# Swapping side chains on a minibinder for a phosphopantetheinyl transferase

The target is a 4'-phosphopantetheinyl transferase superfamily protein from Microvirga.

Target sequence: MLELPTRHVHLWCLTMDCSPFDLAFWASLLCADERVRADRLRHQRDRRFFIWYRGNVRRILASYCGSAPQALRFRTGRFGKPELADPFDMHQLRFSISHSGNRLAIAIVRASEVGVDIEQIRPMPDLPDLVDSVFSGREQSLFRSLEESSRLPTFFSVWAQKEAYLKARGLGLNRPPRDIDVGLFPVEGAGLIRDGWDSSATKQWSLMAWPPVQSYATALAVEGQHWRIDHMAEDSLPL

Starting binder: MTLQELAQEIYDTIKEYPGEPLVPYLYDLMRKAEEAGVDSDEAVEMVIEALKDDPDVDPEVIELLRAFL

Predicted structure:
């Protein structure tokens, strides 16, 4: 059973490298309803990724609960955020899941709110329009001053930070992201600079980002301050 | 822009770019709808109804659309 100390966030970043023999293992970790969902997916690539990512979510969370992966029960929280259901909510685990491309990010914390976002950095044909819609005025001004090669990675870092923060807050998506200011990492340090809806937010929330790994941007938001982020490895899991 | 045009653009974005970062594109569409005086909530409801039983659409996308409401 994995320990999750107070004031620690466990951050799992996994890449799908799944052989056909491994897929049967991951499928064995799913509940019946998830196996039905997998069977309904028409494209084999989507089905393989679903089995792999759901299997890992279950294996990882079960390790904190001392439970079989298949036995975990989930409920849908506000705006689709998954939560552990009775009786597994007794562990007070809060978590956030994000996937993009062939990667999966899972952030886990005890008794606090958390959000994670991972984004594959890729060409965006409508990038100027997206910047107009997502970035605050301050962010847009600094973005326009960036060298061309920095623009795409910076866009995804800013978006990942905002998405992680919104997921952590559990506020839905009807709140304009341009009303939130974050650091244009890496030109600026990552972090929450301003929330136009909550002037106390910078004191009450931690927001972090990391340099891209293999063209993926990752950001993490957690309620409170003074967190230690433990970057978990797959070999940290019990079999 | 009309209500039907907005709903069609949301639908096409989801179908054309499955599993990609949809949320920035959806915010852009919502901003354009607001500028045009179009009811974006109604368009989102139309798209949810059109997609709710599509097996190639991840249920998380349906929940994402509901998060805009």
């Amino acid at each position: 059973m994995l320990e999750l100390p107070t004031r620690h966030v466990h951050l799992w970043c996994l890449t799908m490298d799944c052989s056909p023999f491994d897929l049967a293992f991951w499928a064995s970790l799913l509940c019946a309803d998830e196996r039905v969902r997998a069977d309904r997916l028409r494209h084999q690539r989507d089905r393989r990724f679903f089995i792999w990512y759901r299997g890992n979510v279950r294996r990882i969370l079960a390790s904190y609960c001392g439970s079989a992966p298949q036995a975990l029960r989930f409920r849908t929280g506000r705006f689709g955020k998954p939560e552990l259901a009775d009786p597994f909510d007794m562990h007070q685990l809060r978590f956030s899941i994000s996937h993009s491309g062939n990667r999966l990010a899972i952030a886990i914390v005890r008794a606090s709110e958390v959000g994670v976002d991972i984004e594959q950095i890729r060409p965006m044909p409508d990038l100027p329009d997206l910047v107009d819609s997502v970035f605050s005025g301050r962010e847009q001004s600094l973005f326009r001053s960036l060298e061309e090669s920095s623009r795409l990675p910076t866009f995804f870092s800013v978006w990942a930070q905002k998405e992680a923060y919104l997921k952590a807050r559990g506020l839905g998506l009807n709140r304009p992201p341009r009303d939130i200011d974050v650091g244009l990492f890496p030109v600026e340090g990552a972090g929450l600079i301003r929330d136009g809806w909550d002037s106390s937010a910078t004191k009450q929330w931690s927001l972090m980002a990391w340099p891209p790994v293999q063209s993926y941007a990752t950001a993490l938001a957690v309620e409170g301050q003074h967190w230690r982020i433990d970057h978990m490895a797959e070999d940290s899991l019990p079999l | 822009m009309t209500l039907q045009e907005l709903a069609q653009e949301i639908y096409d974005t989801i179908k054309e770019y499955p599993g990609e970062p949809l949320v920035p594109y959806l915010y852009d569409l919502m901003r354009k709808a607001e500028e045009a005086g179009v009811d974006s909530d109604e368009a989102v409801e139309m798209v949810i109804e059109a997609l709710k039983d599509d097996p190639d659409v991840d249920p998380e996308v349906i929940e994402l659309l509901r998060a805009f409401l």

Every structure and binding outcome here is predicted, and none has been measured.

## Binder helices 2 and 4

How would the binder swaps K32I/E60R/L64M change the predicted interaction? They would weaken it greatly, leaving no reliable pose. In the starting design, K32 forms a salt bridge with target D129, E60 hydrogen-bonds to target Y53, and L64 rests on target L173. Removing one charge and reversing another may be costly, but the three swaps cannot be judged separately. The starting binder remains the working design.

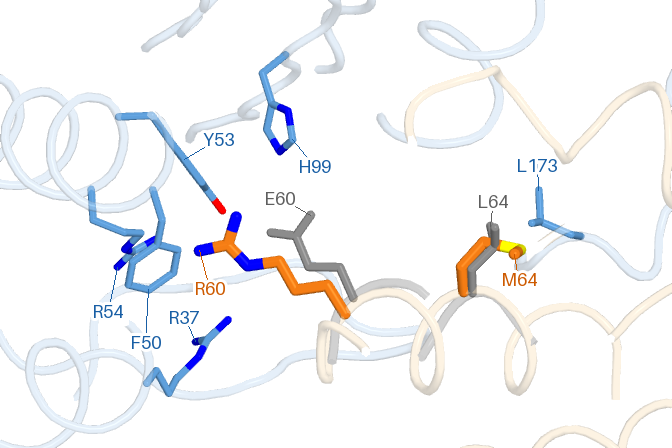
E60R and L64M, laid onto the earlier pose near target Y53, H99 and L173, with old side chains gray, new ones orange and target residues blue. Each close-up shows one of several predicted models, with close polar atoms joined by dashes; the text counts only contacts that most of the models share.

Is the P59E variant predicted to bind more strongly than the working design, or more weakly? More strongly, so it becomes the working design. Like the proline, this glutamate in helix 4 lies against target R37. An acid may suit that basic neighborhood, though no new salt bridge appears. Binder P55 also gains a backbone hydrogen bond with target R42, while K32 loses its bridge.

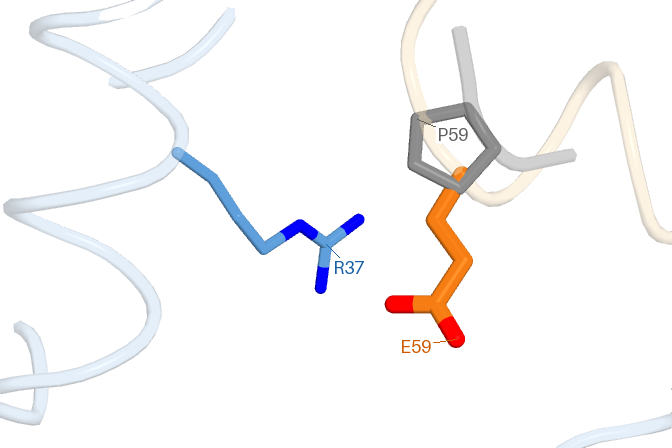
P59E beside target R37.

Should V23K go into affinity maturation? Not on this showing: it seems to undermine predicted binding and is dropped. The valine in helix 2 touches target W159. Lysine keeps that contact, reaches target L173 and forms a salt bridge with target E163. These added contacts do not explain the decline.

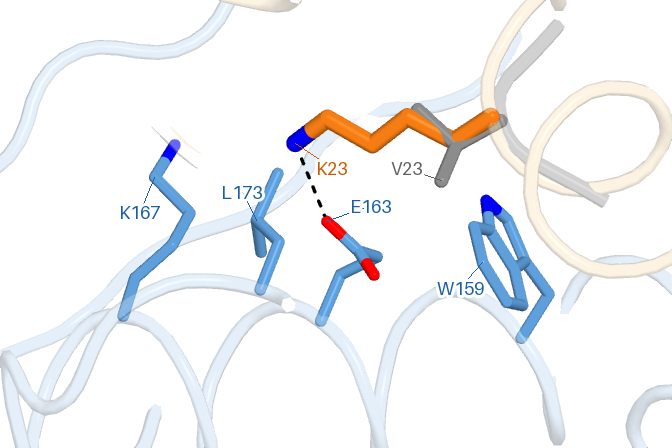
V23K among target W159, E163, K167 and L173.

What would Y25F do to the modelled interaction? It would probably weaken it, so tyrosine stays. Both rings sit against target M124 and L130, but only tyrosine can hydrogen-bond to the backbone of target P125. The missing hydroxyl is a plausible cause.

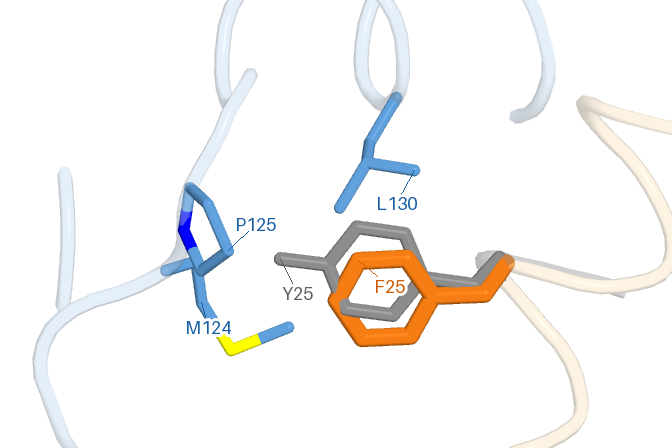
Y25F against target M124, P125 and L130.

## The binder's loops and the flanking helices

Which better describes Y17N/E20I/P55D, a stronger predicted binder or a weaker one? A weaker one, and it is set aside. Loop residue E20 hydrogen-bonds to target S100 and the G101 backbone and pairs with target R122, which isoleucine here only grazes. N17 makes no lasting contact, and D55 trades proline's backbone bond with target R42 for contact with R40. Any of these losses could contribute.

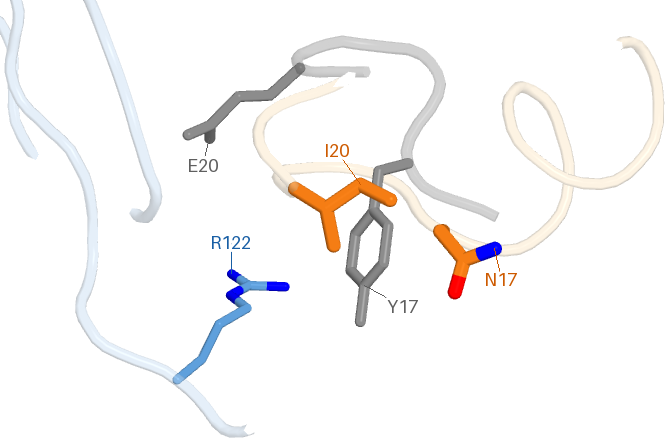
E20I and Y17N near target R122, with the old binder laid onto the new pose.

Does D53N belong in affinity maturation? It is optional, since predicted binding seems unaffected, and the working design keeps D53. This loop aspartate only brushes target R40, and asparagine has no consistent partner. The charge appears to matter little here.

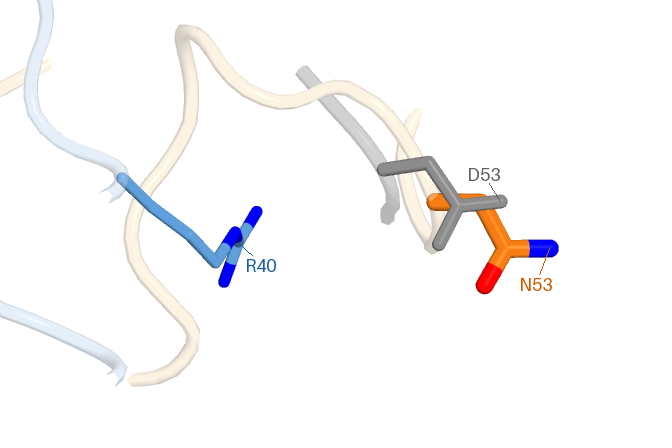
D53N near target R40.

How would A67K change predicted binding? It would weaken it, so alanine stays. In helix 4, lysine preserves the contact and backbone hydrogen bond with target L173 and also reaches target F79. Farther away, binder E20 and P55 lose their hydrogen bonds, suggesting that the longer side chain shifts how the binder sits.

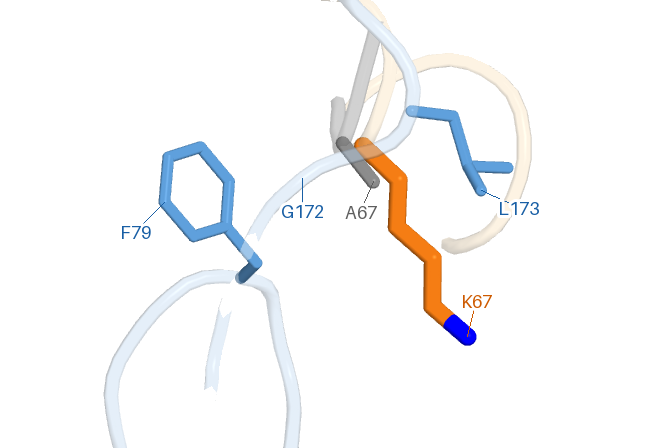
A67K beside target F79, G172 and L173.

Is T13I/E20I/Y25F expected to bind more strongly or more weakly? More weakly, and it is not kept. Neither residue at position 13 holds a target contact. I20 lies against target R122 and M124 but gives up glutamate's polar bonds, and F25 lacks the bond to target P125. Binder A67 also parts from target L173, so there are several possible causes.

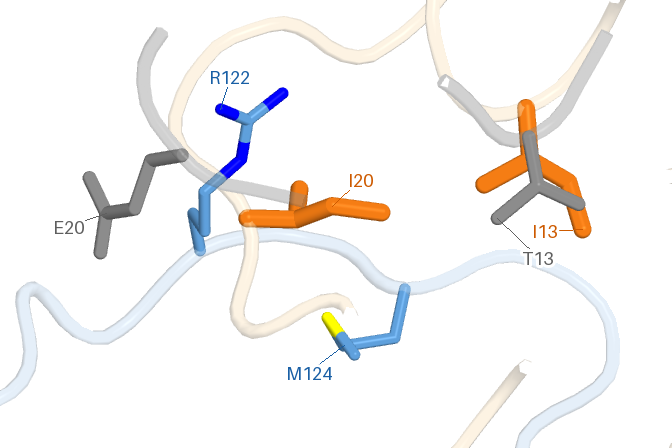
E20I and T13I with target R122 and M124, the old binder laid onto the new pose.

Should E20I/Y25F/P55D be taken forward? No, it seems to reduce predicted binding. I20 and F25 again offer nonpolar contact in place of hydrogen bonds, while D55 only skims target R40, L41 and R42. Y25F is suspect from its showing alone, but its share here is unknown.

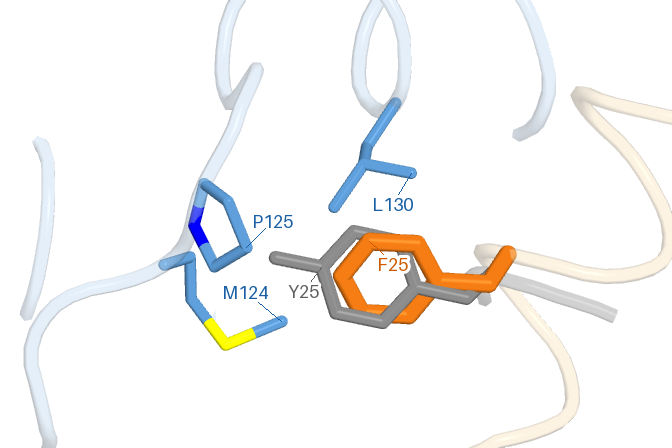
Y25F with target M124, P125 and L130.

How would V23F/D58W/L69N alter the computed interaction? They would weaken it greatly and are dropped. F23 adds contacts with target E163 and L173. W58 gives up a salt bridge with target R37 and spreads across target L41, D46, F49, F50, Y53 and H99. N69 loses leucine's faint touch on target N174. Binder A67 comes away from target L173, so the added bulk may be displacing helix 4.

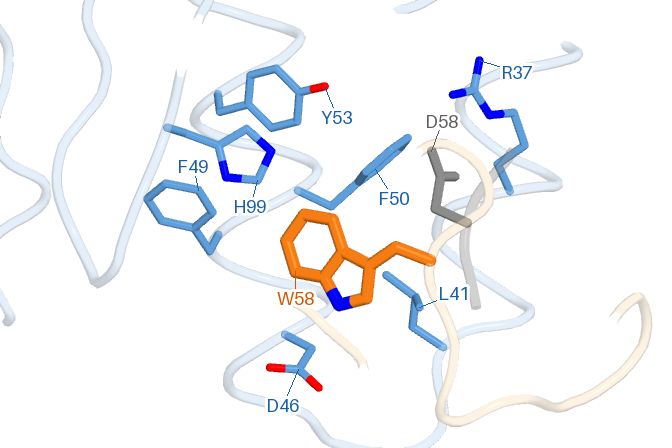
D58W among target R37, L41, F49, F50, Y53 and H99.

## Around the target's R122 to S133 stretch

Would L22V/Y25W/D28M make a stronger or a weaker predicted binder? A weaker one, so the working design stands. All three swaps lie in helix 2. V22 no longer reaches target R122, W25 lacks the hydrogen bond to target P125, and M28 loses the one to target S133. This face seems to value well-placed polar groups over extra hydrophobic bulk.

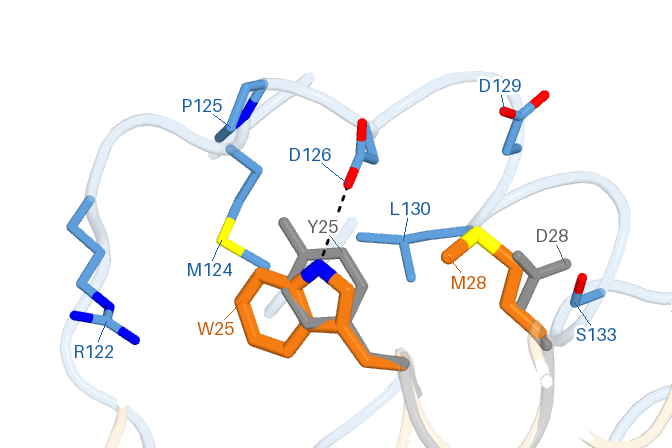
Y25W and D28M facing target M124, P125, D129, L130 and S133.

Should E20I/V23K/S40A go into affinity maturation? Yes, it seems to boost predicted binding and becomes the working design. I20 sheds glutamate's polar bonds, along with its closeness to the like-charged target E119, and settles on target R122, M124 and P125. Binder Y17 now meets target P125, and the P18 backbone bonds to target R122. K23 pairs with target E163, while position 40 stays clear of the target.

V23K fared worse alone, and E20I did so in three other combinations. They may work together here by reseating the loop, but no variant separates their effects from that of S40A.

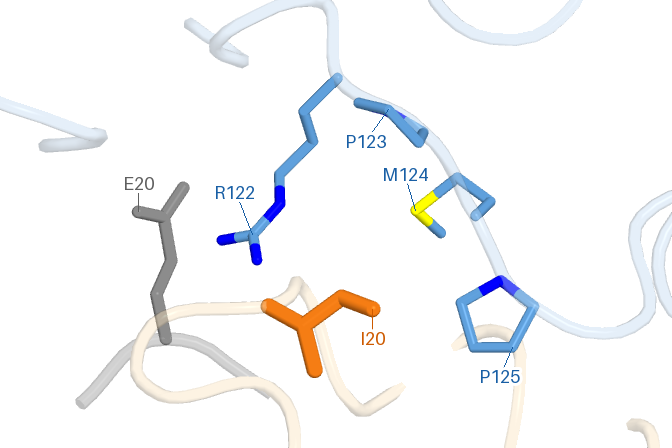
E20I along target R122, P123, M124 and P125, with the old binder laid onto the new pose.

What would T13I/D39S/E59P do to the predicted interaction? They would strengthen it, and all three are carried forward. I13 in helix 1 now touches target P125, perhaps extending the nonpolar patch formed by binder Y17 and I20. Position 39 has no lasting contact before or after. The restored P59 rests on target L41, giving up the salt bridges that E59 has by now formed with target R37 and R40. Those bridges appear dispensable here, though no single swap can take the credit.

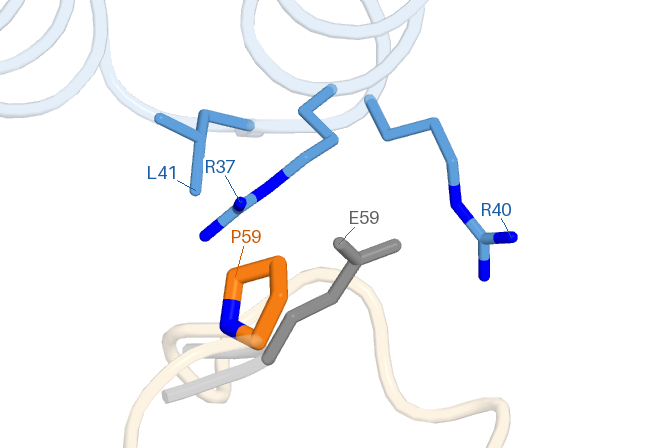
E59P near target R37, R40 and L41.

## The W159 and L173 surface and the basic rim

Is Y27E/R31D/F68I a stronger predicted binder or a weaker one? A far weaker one, with no dependable pose, and it is discarded. In the working design, Y27 covers target W159, L173 and P177, F68 leans on target L173, and R31 hydrogen-bonds to target S133. Glutamate is a poor chemical match for that nonpolar surface, and aspartate at 31 could be repelled by target D132. These remain guesses about a joint effect.

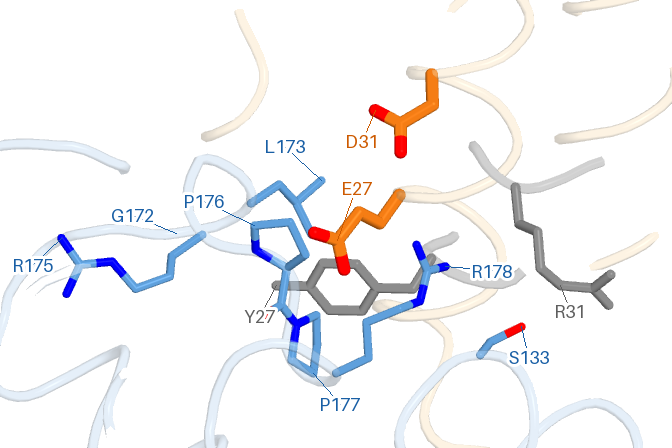
Y27E and R31D near target S133, L173, P177 and R178.

Is D56H worth taking forward? It is optional: predicted binding is about the same, and D56 stays. The loop aspartate forms a salt bridge with target R42, whereas histidine makes only glancing contact with target R42 and H43. The bridge seems to add little.

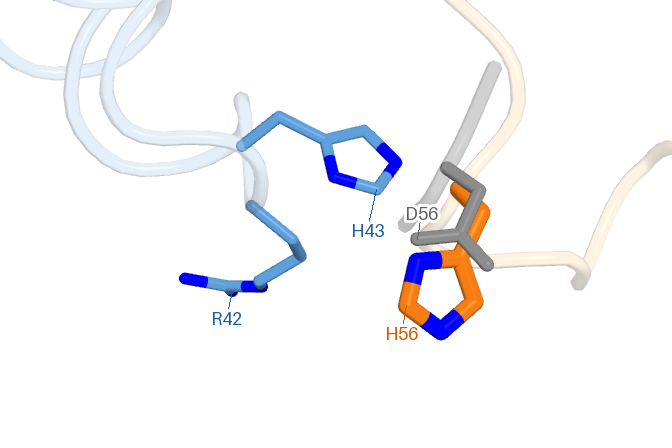
D56H beside target R42 and H43.

How would I13V/K23V/E63Q change the modelled interaction? They would weaken it greatly and are not adopted. V13 falls short of target P125. V23 still touches target W159 and L173 but cannot pair with E163, and Q63 in helix 4 loses a salt bridge with target R37. Together these losses plausibly account for the decline.

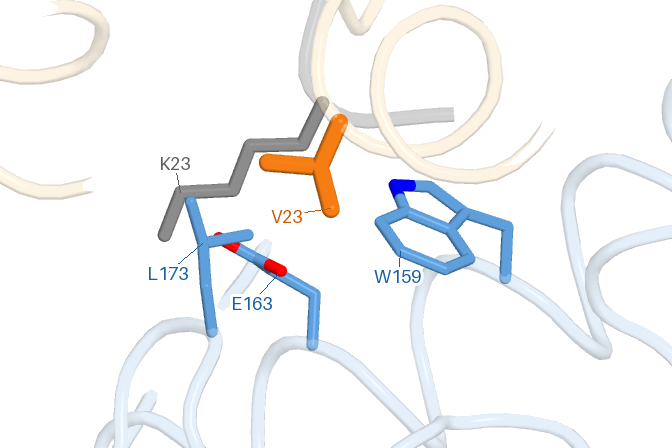
K23V with target W159, E163 and L173.

## What the target favors

The best design carries T13I/E20I/V23K/D39S/S40A and is predicted to bind far better than the starting one.

Final binder: MTLQELAQEIYDIIKEYPGIPLKPYLYDLMRKAEEAGVSADEAVEMVIEALKDDPDVDPEVIELLRAFL

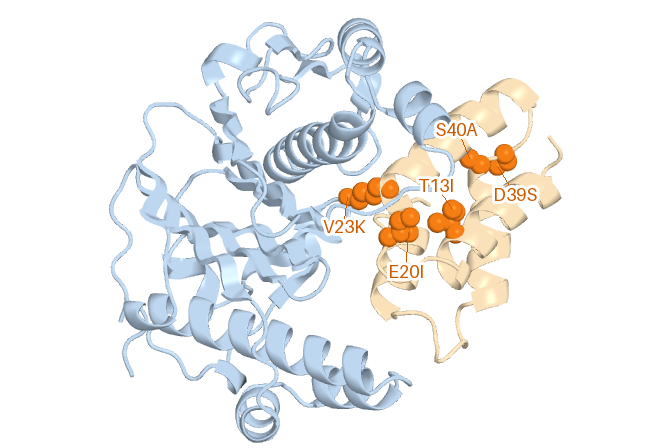
The final complex, with the target pale blue, the binder pale orange and side chains that differ from the start as orange spheres.

The predictions favor an interface built on binder helix 2 and the loop before it. Binder I13, Y17, I20 and P21 supply largely nonpolar cover for target R122, M124 and P125. Binder P24, Y27 and F68 provide rings for the surface formed by target L130, W159 and L173. Position 25 probably needs tyrosine for its bond to the target backbone.

Polar partners surround this core: binder D28 and R31 for target S133, K32 for target D129, E60 for target Y53 and H99, and E63 for target R37. Their support comes only from combined swaps. Lysine at binder position 23, facing target E163, is favored only in designs that also carry I20 and A40. Binder positions 53 and 56 tolerate losing their charge.

The predictions argue against lysine at binder position 67, against adding large rings at 23 and 58 together, and against combinations that strip or reverse the polar partners. Extra contacts alone do not make a better predicted binder, so each swap has to be judged in the design that carries it.